Nanobody mutations against a Medioppia subpectinata fatty-acid binding protein

The target is the cytosolic fatty-acid binding proteins domain-containing protein of Medioppia subpectinata.

Target sequence: MTDFTGTYKVVSADNFDAFLKELGANDDMVAKLDPSTGQLTIKKNGPVYTLIQTSAMFDREVQFELGKEYEDKHLDGSPVKGLVIADGNKLIQTACIDGKELEVVRELNGDELIVTASFNGAVANGVYQRV

Starting nanobody, numbered sequentially along the chain: QVQLVESGGGLVQAGDSLRLSCAASGLTFSIYVMGWFRQAPGREREFVASIIDNTITYYGTDSVKGRFAISRDNAKNTMYLQMNSLKPEDTAVYYCAADKSVYSEDDAGYWGQGTQVTVSS

Structure prediction before any mutation:
């Protein structure tokens, strides 16, 4: 099993504003949620992963077990069900929002974590460096 | 009947800390997004911070995020704003707010009466 644990700082980010707008974010939310100013921490305790996202004006924490549907919240606070699976060096996160699939793939290549997020035709890409 | 009651405001010196509380009643606290807004004299009410479910927090500016911390205790139906390194420009009436989404003044459905925070130089 690939060890995804660690703290990763953003190196580059592309098209997250379009991706967030498809998710329903307005301009104020895009400024707060843009990961280009932040970091990601992944922790594991037994089977439970904790994914912590921080940026200039936004913090989010979620816990999940691989292969088990978990309860999450959309940007507006409405309930969403998520699922994370591991496929080799990839963590694949999916959720259904308004009948459409959100997908976030986090691929670990050495000390680089490559993030591809897609929803409703928008695709965002990020590169994070393990610190 | 929904009530939001702020407390913890006061007069402090620059560099001091304050902790604001918002006690909520008449709603199922755990399902609401809770937030803080502030209004300085002669200015529009502005968003300070909001919190969803203890796991998602938003802040109005990076200066606020670096100095203020929003939290909630669902068992006590209470939200908090810890304000550190206070500056004179933080002087305002601080309002508690609740609704499905609390990112701007137009989002909130319920408001408290406000608590005055005054920071002298």
């Amino acid at each position: 099993m690939t060890d995804f644990t660690g703290t990763y700082k953003v190196v580059s980010a592309d098209n997250f504003d379009a991706f967030l707008k498809e998710l329903g974010a307005n301009d104020d939310m895009v400024a707060k949620l843009d990961p280009s100013t932040g970091q990601l921490t992944i922790k594991k305790n037994g089977p439970v992963y904790t994914l912590i996202q921080t940026s200039a004006m936004f913090d989010r924490e979620v816990q999940f077990e691989l292969g088990k549907e978990y309860e999450d919240k959309h940007l507006d606070g409405s309930p969403v069900k998520g699922l994370v699976i591991a496929d080799g060096n990839k963590l694949i996160q999916t959720a259904c929002i308004d009948g459409k699939e959100l997908e976030v793939v986090r691929e670990l290549n050495g000390d680089e974590l490559i993030v591809t997020a897609s929803f409703n035709g928008a695709v965002a890409n990020g590169v994070y460096q393990r610190v | 009947q929904v009530q939001l009651v702020e407390s913890g405001g006061g007069l402090v010196q620059a560099g001091d800390s304050l902790r604001l509380s918002c006690a909520a009643s008449g709603l199922t606290f755990s399902i609401y997004v809770m937030g803080w807004f502030r209004q300085a004299p002669g200015r529009e009410r502005e968003f300070v911070a909001s919190i969803i479910d203890n796991t998602i927090t938003y802040y109005g500016t990076d200066s606020v995020k670096g100095r203020f911390a929003i939290s909630r205790d669902n068992a006590k139906n209470t939200m908090y704003l810890q304000m550190n390194s206070l500056k004179p420009e933080d002087t305002a009436v601080y309002y508690c707010a609740a609704d499905k989404s609390v990112y701007s003044e137009d989002d909130a459905g319920y408001w408290g009466q406000g608590t005055q925070v005054t920071v002298s130089s």

Every structure and outcome here reflects a computational model's view of the interface, not a laboratory result.

Owing to T57Y and Y58L in the binder's CDR2, the complex is predicted to strengthen. Y57 keeps the backbone hydrogen bond to target strand residue D59 and adds packing against it. L58 still touches target F58 but trades target K32, L33 and a hydrogen bond to the L75 backbone for nonpolar contact with M29. Either mutation could be responsible, and both enter the parent sequence.

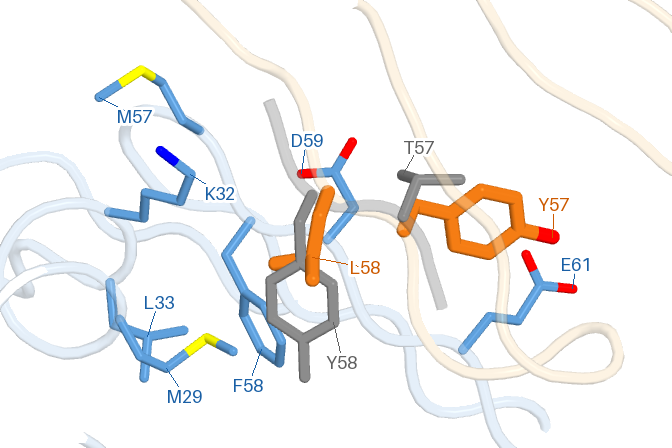
T57Y and Y58L near target M29, K32, F58 and D59, with old side chains gray, new ones orange and target residues blue. These views use one predicted model apiece and draw its polar contacts as dashes; some don't hold up in repeat predictions, and the text doesn't count them.

The binder with Y59V is a far weaker predicted hit than the parent sequence and cannot be placed reliably. Binder Y59 rests against target M57 and shares a backbone hydrogen bond with it. Valine may be too short to cover the methionine.

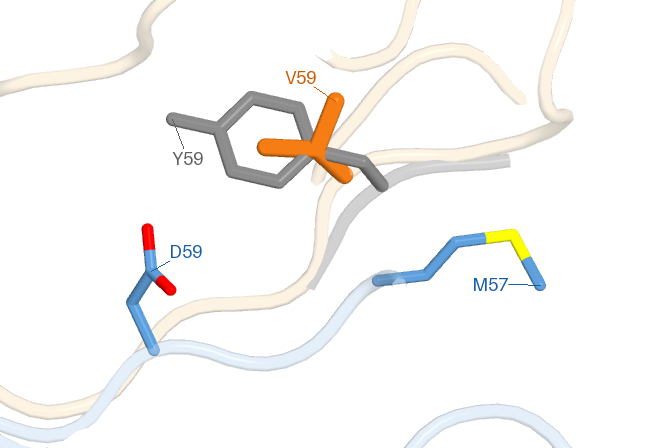
Y59V overlaid on the parent pose, with target M57 and D59.

Carrying I56K and Y57K, the binder is greatly impaired in predicted binding and has no dependable pose. In the parent, I56 sits against target F58, K73 and L75, and Y57 against target D59. A lysine at 56 would put positive charge among nonpolar groups and beside another lysine, a plausible cost, though the two mutations are not separated.

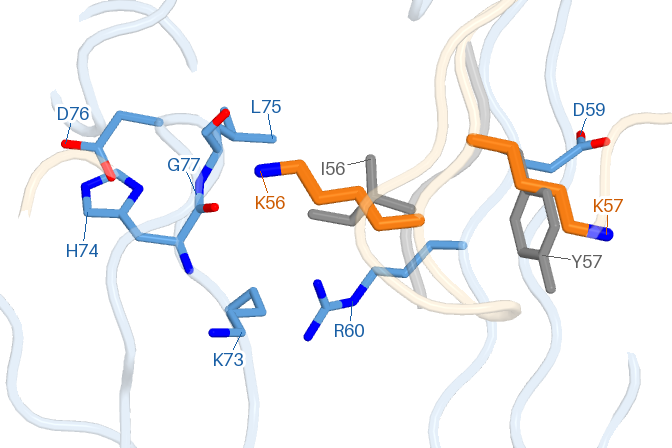
I56K and Y57K overlaid on the parent pose, with target D59, R60, K73 and L75.

The predicted affinity of the I52K, Y59F and S101T variant comes out far behind, with its placement uncertain. Binder I52 touches target K73 and G77, so lysine there may be repelled. However, Y59F also removes a hydroxyl from the ring against target M57, and S101T alters a CDR3 residue that grazes target D76, so the cause stays open.

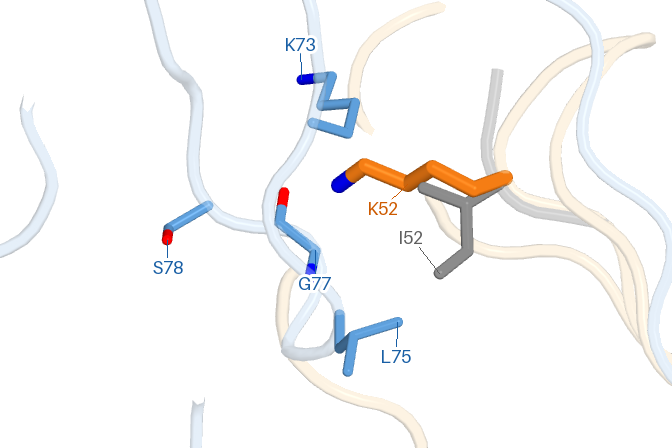
I52K overlaid on the parent pose, with target K73, L75, G77 and S78.

Together, N54G and Y57T strongly destabilize the modelled complex, leaving no clear binding mode. Binder N54 only brushes target E61, but glycine could loosen CDR2, while threonine at 57 gives up the ring against target D59. The starting design does dock with T57, so that residue does not rule out a pose by itself.

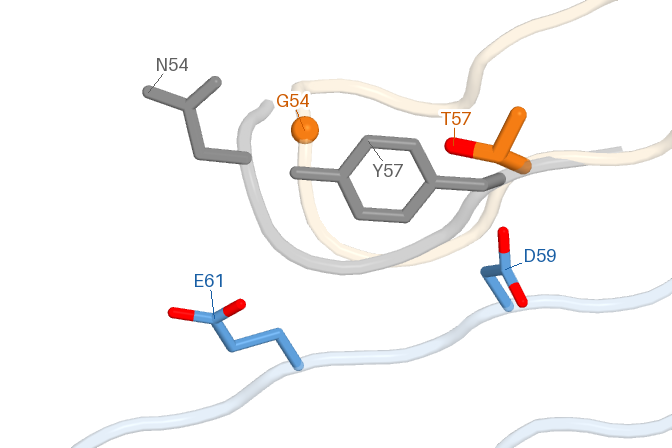
N54G and Y57T near target D59 and E61.

Introducing T55A, I56E and L58I is expected to lower binding sharply, and no reliable pose emerges. The mutations trim the side chain against target E61, put charge beside target F58 and L75, and shift the branching of the residue facing target M29. Any of these could contribute.

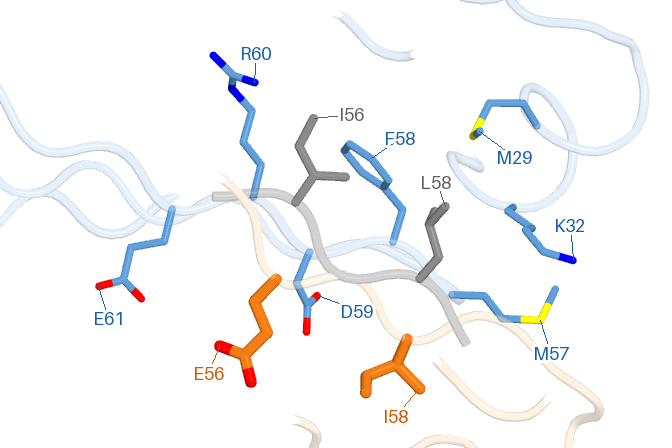
I56E and L58I overlaid on the parent pose, with target M29, K32, F58 and R60.

Owing to D53N, N54L and I56F, the predicted complex weakens greatly and loses its defined arrangement. The binder gives up a negative charge beside target K73, gains a nonpolar group near target E61, and presents a larger side chain to target F58 and L75. Their effects cannot be told apart.

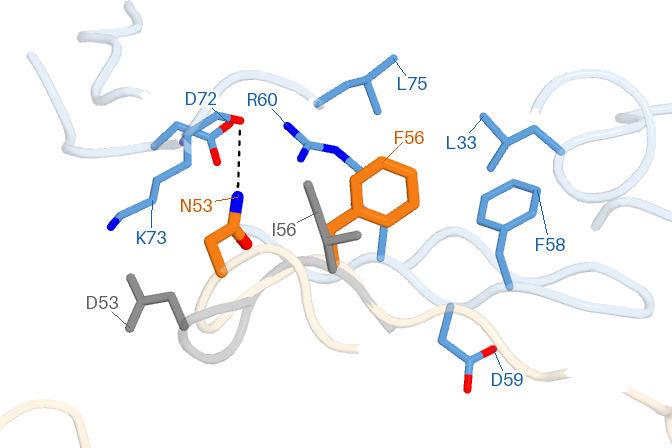
D53N and I56F near target F58, R60, K73 and L75.

The binder with I56E alone is a far weaker predicted hit, again without a trustworthy pose. Although target K73 offers an opposite charge, the patch it forms with F58 and L75 probably needs nonpolar cover, and stripping water from a carboxylate is costly. This mutation could account for the earlier loss with T55A and L58I.

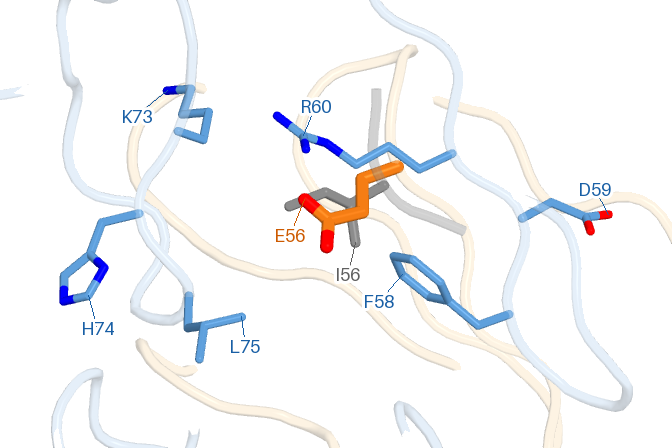
I56E near target F58, R60, K73 and L75.

Carrying D53E, the binder is impaired in predicted binding. E53 keeps the packing against target K73 and adds a salt bridge to it, so the contacts do not explain the decline. The longer side chain may cost more to hold in place.

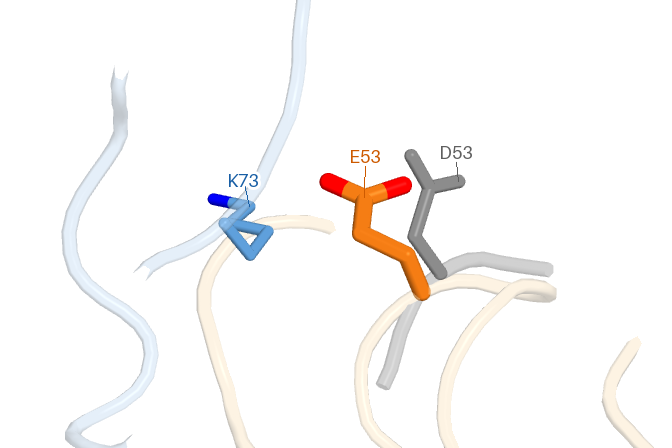
D53E beside target K73.

The computed affinity of the I56Y variant comes out about even with the parent sequence. Tyrosine retains target F58, K73 and L75, adds packing and a hydrogen bond with R60, and hydrogen bonds to the K73 backbone. Binder I52 meanwhile loses target G77, perhaps offsetting those gains. The site appears to tolerate a ring, but the parent keeps I56.

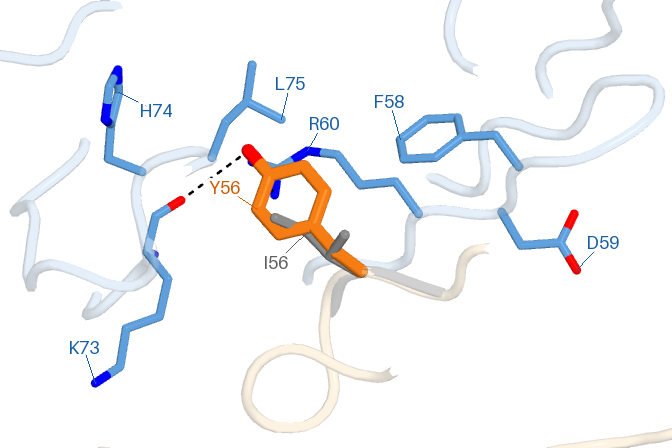
I56Y near target F58, R60, K73 and L75.

T55I strongly stabilizes the modelled complex and joins the parent sequence. The backbone hydrogen bond to target E61 remains, while the packing shifts from E61 to target D72 and K73. In CDR3, binder Y103 also gains contact with target D76. Isoleucine suits an extended backbone and probably covers the hydrocarbon stem of K73 better than threonine can.

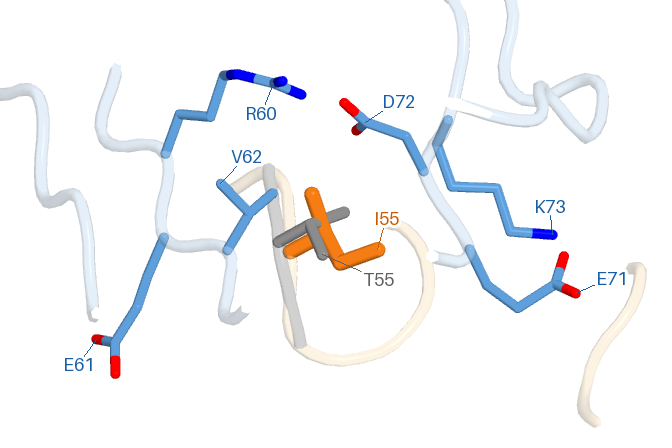
T55I near target E61, D72 and K73.

Introducing I52L is predicted to lower binding. Leucine touches target K73 and G77 just as isoleucine does, but binder I56 loses target K73 and binder K65 loses target M57, even as binder Y103 gains target G24 and A25. The altered branching may shift how the whole nanobody sits.

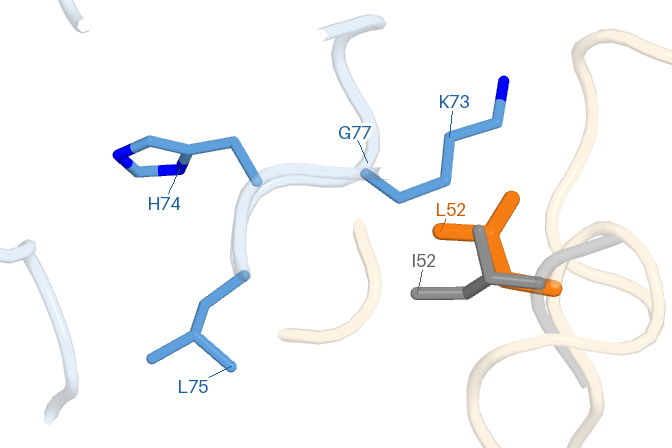
I52L near target K73, L75 and G77.

Owing to I55T and D107S, the complex is predicted to weaken greatly. T55 holds the backbone bond to target E61 but drops the packing against D72 and K73. Binder I56 also loses target K73, and binder V102 and Y103 lose target D76. Binder position 107 makes no lasting contact in either form, so the earlier gain from T55I alone points to its reversal as the likely cause.

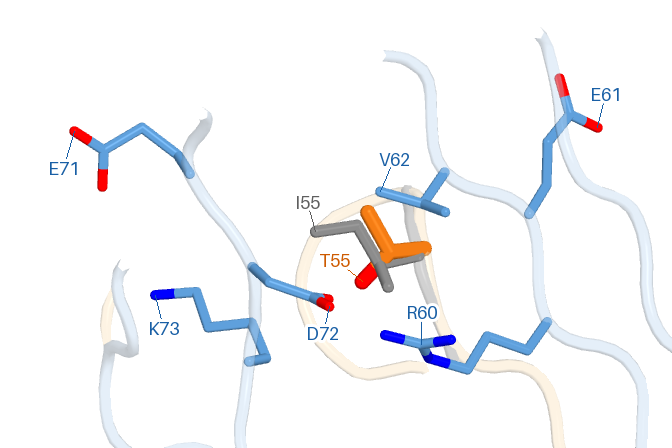
I55T near target E61, D72 and K73.

The binder with F29S in CDR1 is a comparable predicted hit to the parent sequence. Neither side chain engages the target steadily. Nearby binder Y32 gains target G77, S78 and P79, while binder V102 loses target D76, and these indirect changes may cancel. The parent stays as it is.

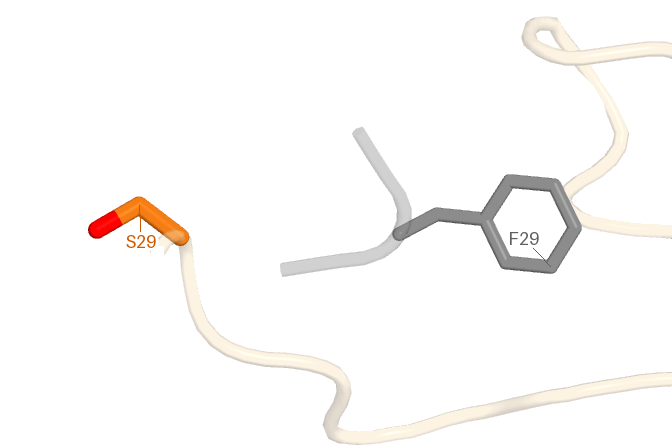
F29S with the old binder overlaid on the new pose and no target residue close enough to draw.

Carrying I56V, Y57L and L58Y, the binder is severely impaired in predicted binding and finds no settled position. The mutations shorten the side chain against target F58 and K73, remove the ring against D59, and add bulk facing M29. Binder Y58 is accommodated in the starting design, but no single mutation can be blamed or cleared here.

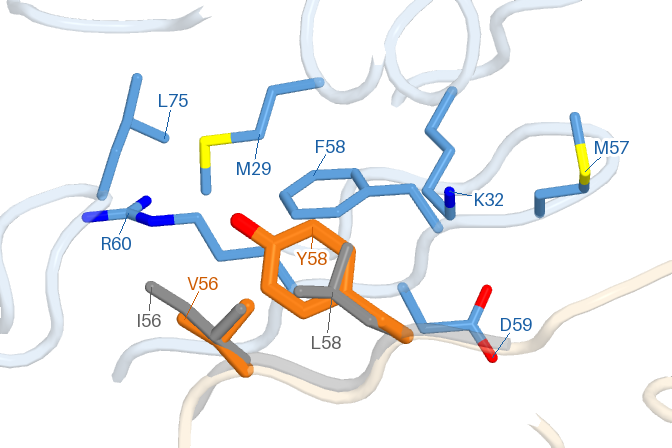
I56V and L58Y near target M29, K32, F58 and L75.

The predicted affinity of the F29S, I52V and S101H variant comes out ahead, and all three mutations enter the parent sequence. V52 keeps target K73 and G77 with a smaller, still beta-branched side chain, and H101 lies against target D76, which serine only grazes. Binder Y32 again gains target G77, S78 and P79, while binder K65 loses target M57. Since F29S alone is about neutral, the gain probably involves I52V, H101 or an interplay among the three.

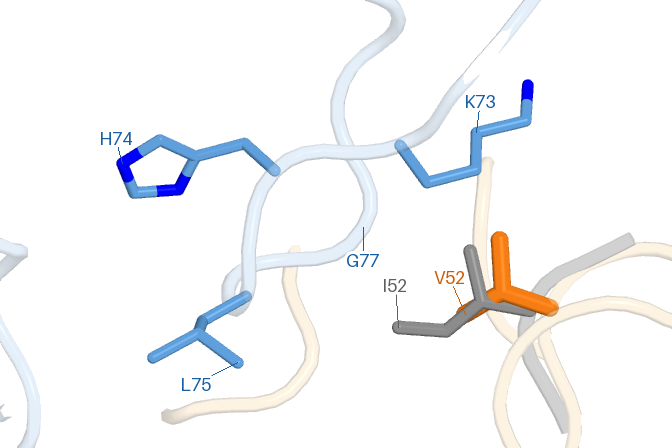
I52V near target K73, L75 and G77.

This last variant is the best overall. It carries F29S, I52V, T55I, T57Y, Y58L and S101H, has a confidently modelled interface, and is predicted to bind far better than the starting nanobody.

Final sequence: QVQLVESGGGLVQAGDSLRLSCAASGLTSSIYVMGWFRQAPGREREFVASIVDNIIYLYGTDSVKGRFAISRDNAKNTMYLQMNSLKPEDTAVYYCAADKHVYSEDDAGYWGQGTQVTVSS

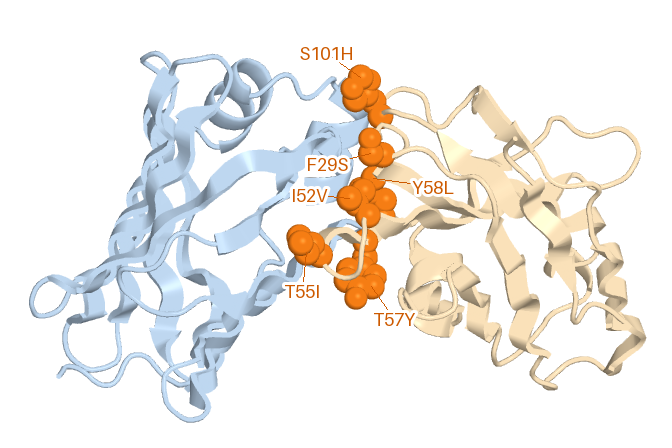
The whole final complex, with the target pale blue, the binder pale orange and side chains that differ from the start as orange spheres.

Against this target, the predictions favor a CDR2 that pairs with the target strand, with the backbone of binder positions 55, 57 and 59 hydrogen bonded to target E61, D59 and M57. Isoleucine at 55, against target K73, gives the clearest single gain. Position 56 suits isoleucine or tyrosine over target F58 and K73, and position 59 prefers tyrosine to valine. Binder Y57 and L58 are favored as a pair. Beside target K73, the preference is for a beta-branched nonpolar residue at 52 and aspartate at 53.

Around this core, the favored model has binder H101, V102 and Y103 gathered at target D76, with the latter two also covering target M29, and binder Y32 against target G77 to P79. In the framework, F47 meets target K32 and K65 forms a salt bridge with target D59.

The predictions argue against glutamate at binder position 56 or 53, threonine at 55, valine at 59 and leucine at 52. Lysine at 52, 56 or 57 is suspect, though it appears only alongside other mutations. Well-fitted nonpolar packing seems the better route, since the extra salt bridge from E53 and the hydrogen bonds from Y56 bring no predicted gain.